Side-chain substitutions in a minibinder against a Paraflavitalea N-acetyltransferase

The surface covered by the starting binder ran along one helix of the target, an N-acetyltransferase from Paraflavitalea, and extended to a short neighbouring helix, a loop and the amino terminus. The 75-residue binder met it with its first and third helices.

Target sequence: MQPIEIRYATLDDLEAIRALYHAVTLQGSGIARRTAEVTDQYIRSFIRKSLDQGIILVAQQSVSGELVAEVHTARMEPAVFSHVLSDLTIVVHPAFQQYGIGRNIFQALLKEVEDHHPGILRVELVAKESNERALKFYELLGFIKEGRFEKRIASDGGGFEADIPMAWFNPKYK

Starting binder sequence: GLEPALNFLPFMLSVLAKYPSKELAELVIEYAQKLIEVLEAGYSDEEFQKKMAKLIQKMTDKAADIVVEYEAKNQ

Here is the predicted structure of the unmutated complex.
Amino acid sequence: MQPIEIRYATLDDLEAIRALYHAVTLQGSGIARRTAEVTDQYIRSFIRKSLDQGIILVAQQSVSGELVAEVHTARMEPAVFSHVLSDLTIVVHPAFQQYGIGRNIFQALLKEVEDHHPGILRVELVAKESNERALKFYELLGFIKEGRFEKRIASDGGGFEADIPMAWFNPKYK
Amino acid sequence: GLEPALNFLPFMLSVLAKYPSKELAELVIEYAQKLIEVLEAGYSDEEFQKKMAKLIQKMTDKAADIVVEYEAKNQ
């Protein structure tokens, strides 16, 4: 596998991010969106929001230029939440999920918060309870479970399951 | 190398298995034809990798369009 560069995204990455999100939704894993819900408007909106008031990173293969992972998060708008990054989404291309890329890009996100965002105390996310791999992964990164949102997300076979809110706290917060 | 083509073909076939349609099967054939064109062009390894990344991106987006249409008809 080619070397991977982790870098900030720009609006020029829109088409490559769209293709990455399409690949993820076509496999039916990784995010709570169907393929029809991955629109240019959605992609452009989260790129702009994260560039303006958050963090957005991509993992790019150094020779081909293909994007194989993306993570974004954005600050909550009301002033009382200005210390919080929320709306966190991470995707890894289905063909590259066994190479540790998800760990590397998420660790880069947390390091970015520690090194360059001293006003951010809390990074938060949700993961559905059935995604045991993700829950364990976030706990190994230092996230703490903060509860259960009962029956918050629909299951494919009918019915509903819980979402598990989790948070990470910036040790470099000032 | 052929690693981009080798990784993408199983992905396309898995999508076809999940969404069996004539249009998606035709897209797999289109990919194979375009792959042959890239191989026959004689690009350097670097240029080949860049061309394959662009091709795979385009084919992924086309597959997404087909699947959206498939789900709309079979919902």

In the first helix, binder Phe11 lay against target Ala23, Leu26 and Gln27. The third helix stretched from binder Glu46, beside target Val63, to binder Val68, beside target Thr35 and Ala36. All structures and outcomes were computed, and none was measured in the laboratory. Each mutant was made from the best design so far, termed the reference, and compared with it.

V68F was predicted to weaken binding greatly. Binder Val68 had rested on target Thr35 and Ala36, whereas the mutant could not be placed reliably. An aromatic ring probably suited this spot less well than the compact valine.

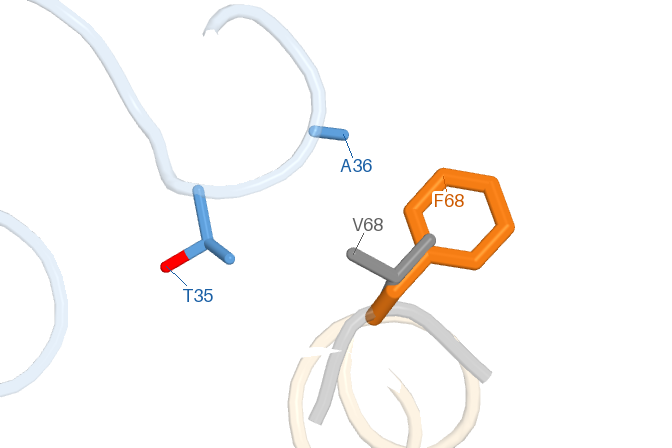
V68F beside target Thr35 and Ala36, with the old side chain in gray, the new one in orange and target residues in blue. In every panel, a dashed line is a polar contact in that particular model; the discussion ignores those that don't recur across predictions.

A64L was predicted to destabilize the complex severely. Binder Ala64 had sat against target His22, and with leucine no dependable binding arrangement emerged, suggesting room for little more than a methyl group.

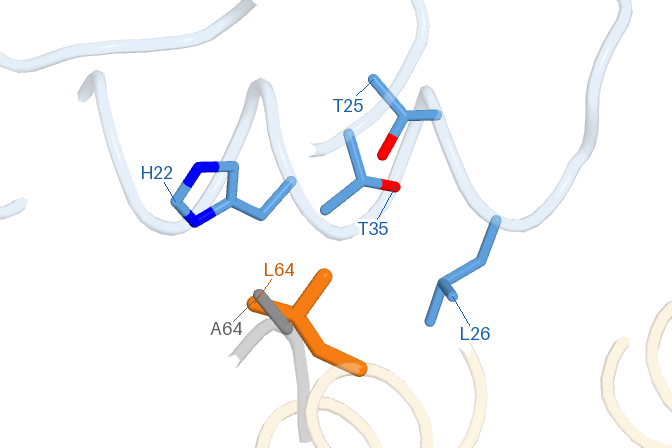
A64L with target His22, Thr25, Leu26 and Thr35.

For Q49T/K50G, the prediction was much weaker binding. Binder Gln49 had hydrogen-bonded to target Gln2 and contacted Val63 and Ser64, which binder Lys50 only grazed. The mutant's position was uncertain. Threonine's shorter reach and glycine's tendency to loosen helices were both plausible causes.

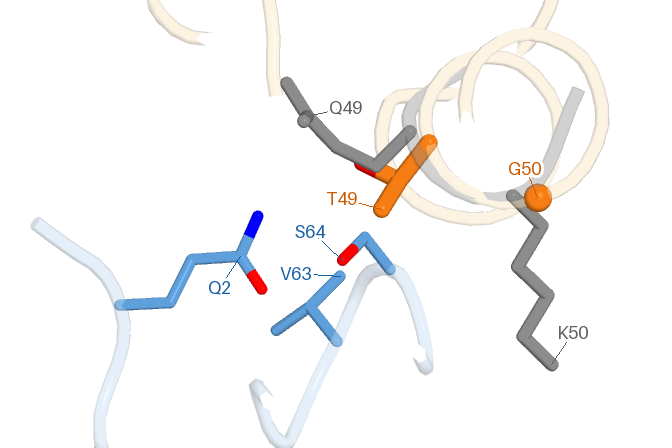
Q49T/K50G laid onto the reference pose, with target Gln2, Val63 and Ser64.

K50H was predicted to weaken binding. The binder's histidine still brushed target Ser64 but no longer Val63, a change too small to explain the result.

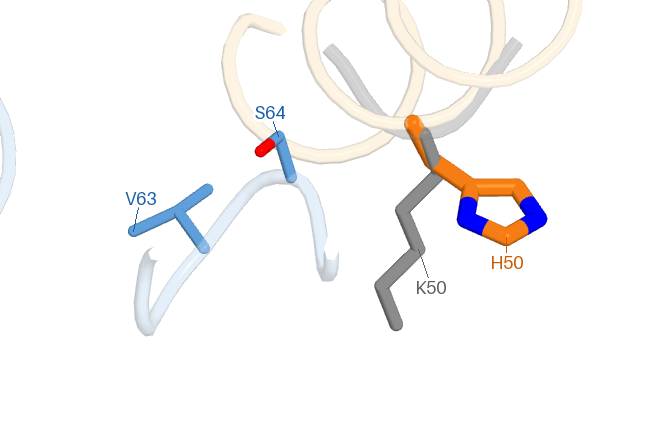
K50H near target Val63 and Ser64.

K18R/Q57F was predicted to destabilize the complex sharply. Binder Lys18 had skimmed target Leu26, Gln27 and Gly28, and binder Gln57 had lain on target Ala19. The mutant found no convincing placement. Phenylalanine may have been too bulky there, but the substitutions were not separated.

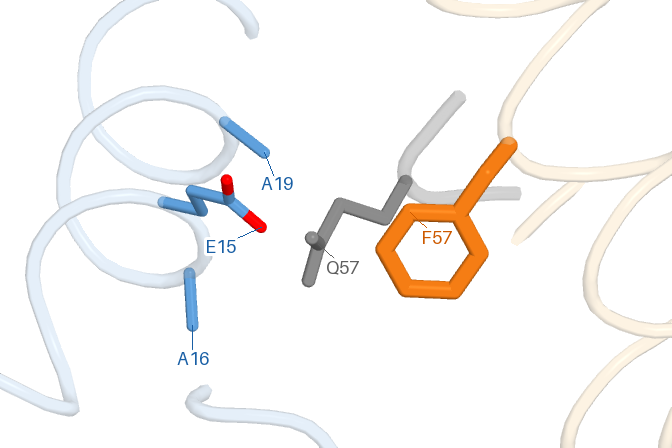
Q57F laid onto the reference pose, with target Glu15, Ala16 and Ala19.

A large loss of binding was predicted for F11I/D61F. It removed the ring of binder Phe11 from target Ala23, Leu26 and Gln27, along with the salt bridge and hydrogen bond from binder Asp61 to target Arg18 and His22, respectively. Either change could have accounted for the poorly defined complex.

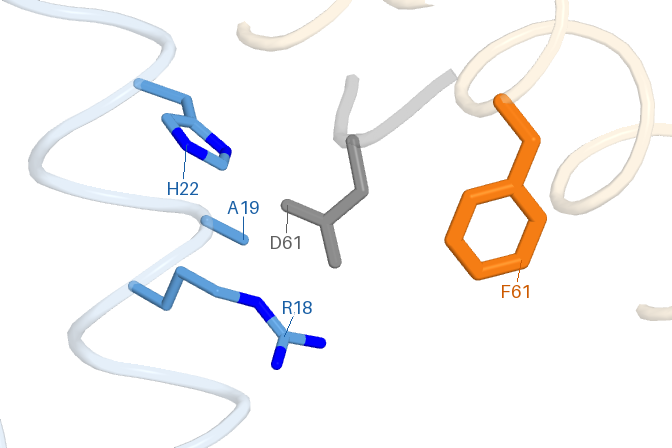
D61F laid onto the reference pose, with target Arg18, Ala19 and His22.

V15L/Q49R left predicted binding essentially unchanged, and the reference was retained. Binder Leu15 touched target Leu26 as valine had. Binder Arg49 still reached target Gln2, Val63 and Ser64, though without the hydrogen bond, and binder Phe11 lost target Ala23. Preserving most contacts apparently sufficed.

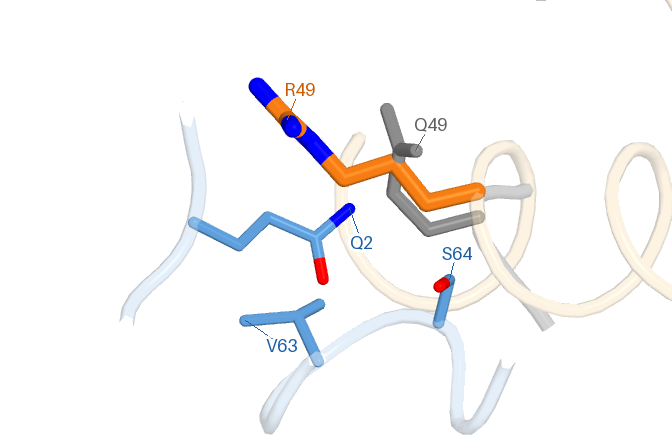
Q49R with target Gln2, Val63 and Ser64.

V68E was predicted to weaken binding drastically, and the binder could no longer be positioned with confidence. Like phenylalanine, glutamate was larger than binder Val68, and it also brought a charge to the largely nonpolar contact with target Thr35 and Ala36.

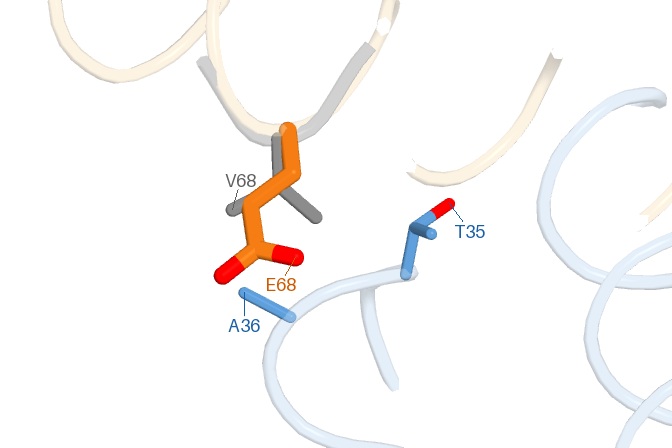
V68E beside target Thr35 and Ala36.

I56R was predicted to strengthen binding greatly and became the reference. Binder Ile56 had scarcely reached target Glu66, whereas arginine formed a salt bridge with it and lay against target Phe96. Binder Asn7 and Phe8 gained contact with target Ala95, and Phe8 also with His93. These additions apparently outweighed the loss of target Ser64 by binder Gln49 and Ala53, and of the salt bridge from binder Asp61 to target Arg18.

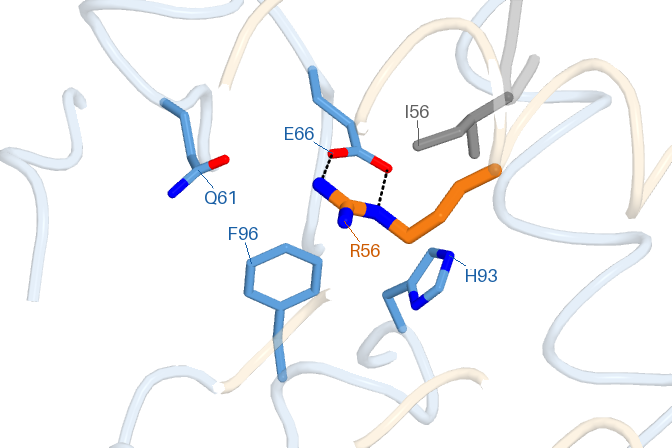
I56R with target Gln61, Glu66, His93 and Phe96.

K50F/V68F was predicted to destabilize the new reference markedly. Binder Phe50 merely grazed target Ser64, while binder Phe68 kept target Ala36 but lost Thr35. This agreed with the result for V68F alone, although position 50 may also have contributed.

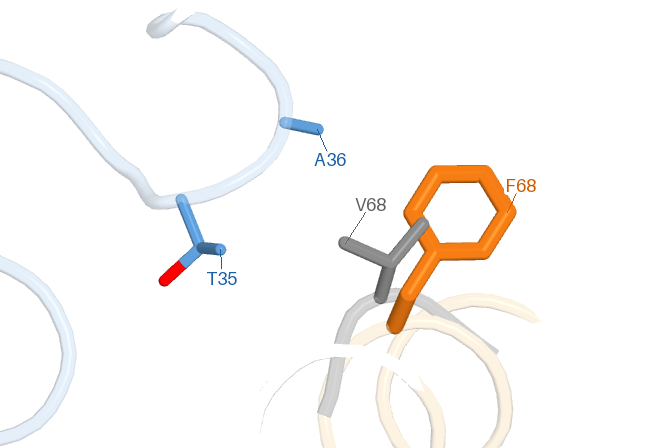
V68F, from the double mutant, with target Thr35 and Ala36.

R56V/D61E made no appreciable difference to predicted binding and was not carried forward. Binder Val56 gave up the salt bridge to target Glu66 and the contact with Phe96, and the first helix lost several contacts. Binder Glu61, longer than aspartate, restored the salt bridge to target Arg18 and hydrogen-bonded to His22 and the Ala19 backbone. Gains at one site seemed to offset losses at the other.

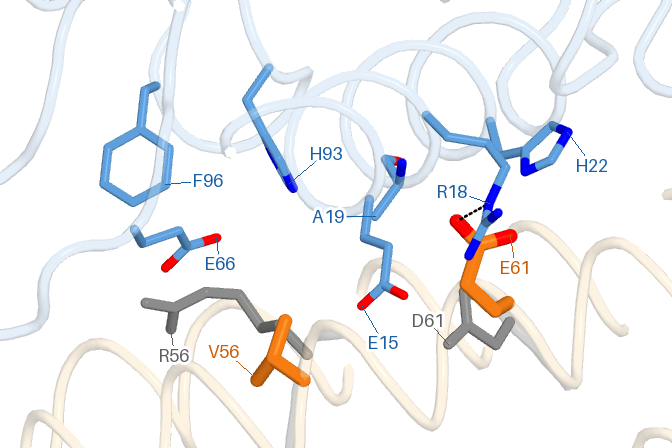
R56V/D61E with target Arg18, Ala19, His22, Glu66 and Phe96.

P4E/Q49E was predicted to stabilize the complex and became the reference. Binder Pro4 had contacted only target Phe96; glutamate also reached target Met1 and Tyr99, hydrogen-bonding to the latter. Binder Glu49 kept target Gln2 and Val63 and added a hydrogen bond to Gln61, while binder Glu3 gained packing against target Tyr99. Either new carboxylate, or both, could have supplied the benefit.

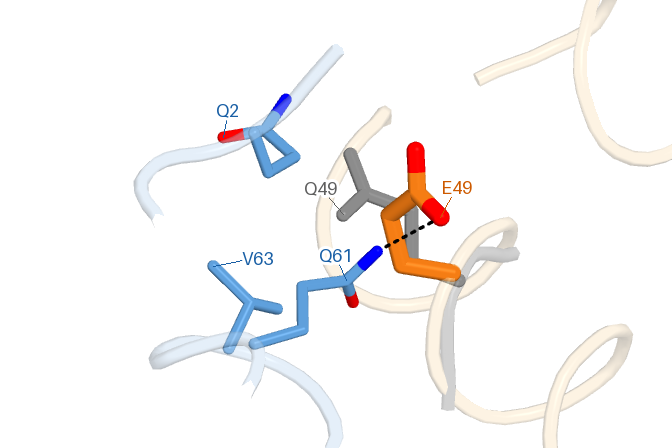
Q49E with target Gln2, Gln61 and Val63.

E4S/R56D was predicted to weaken binding severely. Binder Ser4 made no lasting contact, and binder Glu3 also lost target Tyr99. Binder Asp56 replaced the salt bridge with a negative charge close to target Glu66. Repulsion and the loosened first helix probably both mattered.

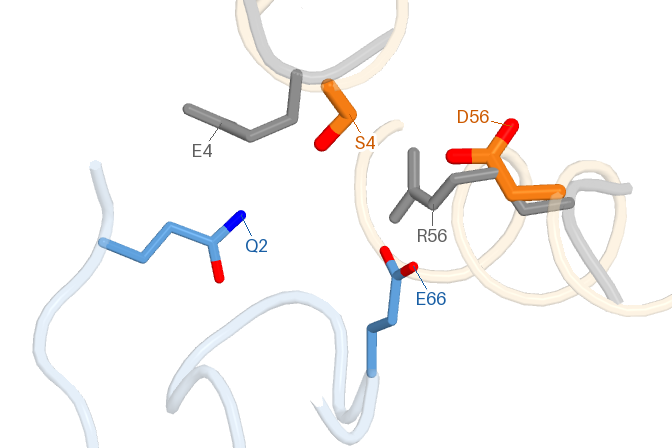
E4S/R56D with target Gln2 and Glu66, the old binder laid onto the new pose.

M59Y was predicted to destabilize the complex strongly. Neither side chain at binder position 59 touched the target consistently, yet binder Glu49 lost target Gln61 and Val63. The ring may have disturbed the binder's own packing.

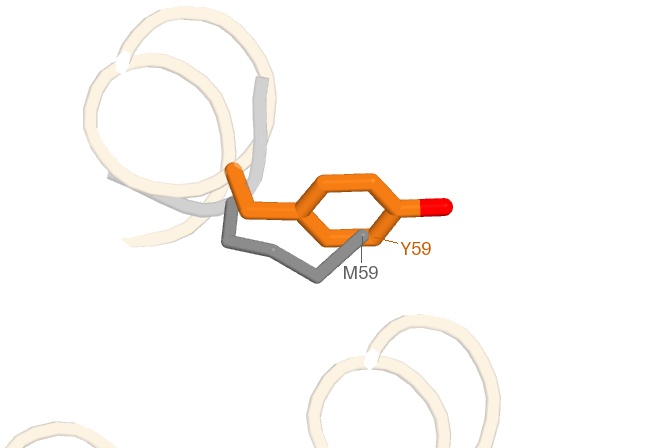
M59Y, with no target residue close enough to be drawn.

Much weaker binding was also predicted for G1M. The binder's first residue made no persistent contact in either form. Binder Glu4 nevertheless switched its hydrogen bond from target Tyr99 to Gln61, and binder Asn7 lost its packing on target Ala95. The contacts did not reveal why.

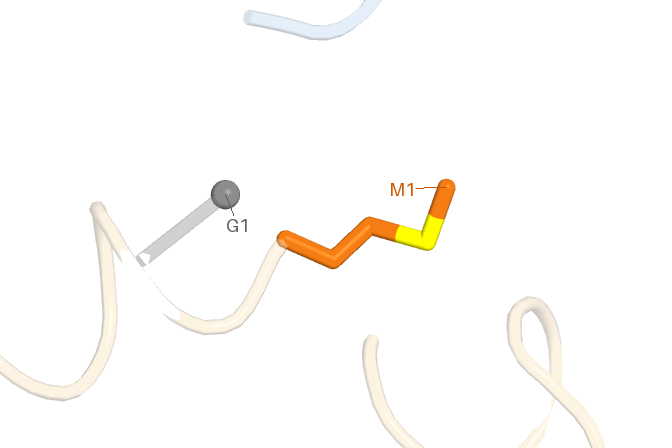
G1M, with no target residue within drawing range.

N7L/Q75I was predicted to weaken binding substantially. Binder Leu7 still touched target Ala95 but could not reproduce asparagine's hydrogen bond to its backbone, and binder Glu3 and Phe8 lost packing on target Tyr99 and Ala95, respectively. Binder position 75 stayed clear of the target, making the missing bond the likelier, though unisolated, cause.

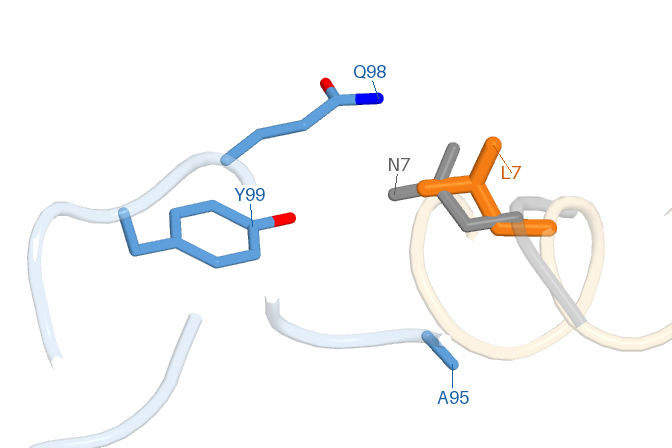
N7L with target Ala95, Gln98 and Tyr99.

E3M/P10N was predicted to strengthen binding and was carried forward. Binder Met3 only brushed target Tyr99, giving up glutamate's hydrogen bond, and binder position 10 had no stable contact before or after. The contacts did not explain the gain, although removing a proline may have relieved strain in the first helix.

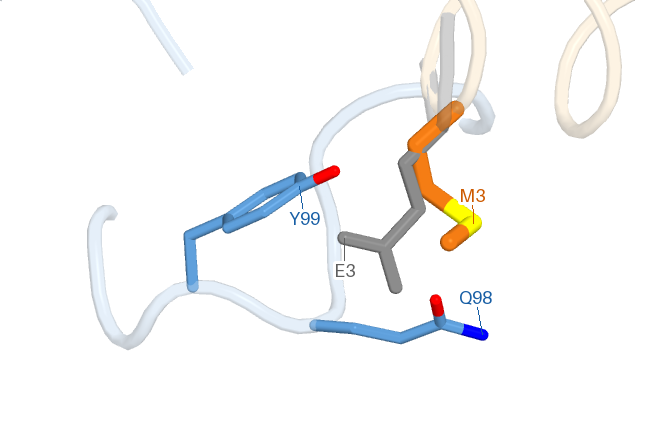
E3M near target Gln98 and Tyr99.

This mutant was the best design overall, carrying E3M/P4E/P10N/Q49E/I56R. Its interface was modelled with confidence, and it was predicted to bind far more strongly than the starting design.

Final binder sequence: GLMEALNFLNFMLSVLAKYPSKELAELVIEYAQKLIEVLEAGYSDEEFEKKMAKLRQKMTDKAADIVVEYEAKNQ

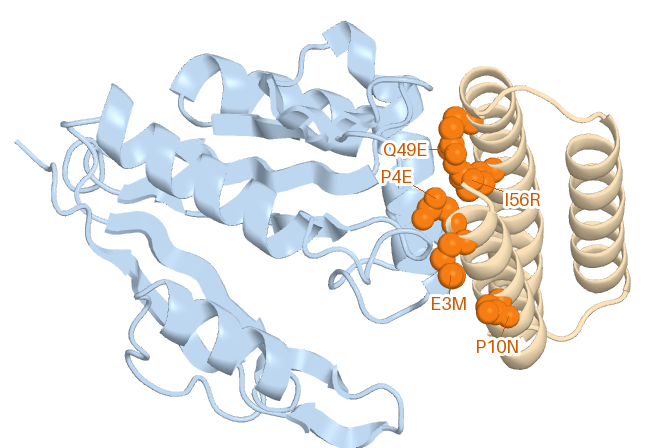
The final complex, with the target in pale blue, the binder in pale orange and side chains differing from the start as orange spheres.

The predictions favored a binder with a close-fitting, mostly nonpolar centre and well-matched polar groups around it. Binder Phe11, Val15, Thr60, Ala64 and Val67 covered the target helix from His22 to Gln27. Position 64 preferred alanine to leucine, and position 68 preferred valine to phenylalanine or glutamate against target Thr35 and Ala36. The clearest single gain came from a long, positive side chain at binder position 56, reaching target Glu66 and Phe96.

The favored design also used binder Glu4, Asn7 and Phe8 to hold the target loop from His93 to Tyr99, binder Glu49 to hydrogen-bond to target Gln61, and binder Glu71 to pair with target Arg34. Glutamate at binder position 61 appeared to offer another anchor, at target Arg18 and His22, but was never tried alone. The predictions argued against extra bulk at binder positions 64 and 68, a negative charge facing target Glu66, and the assumption that residues with little or no target contact, such as binder Gly1, Lys50 and Met59, could be changed freely.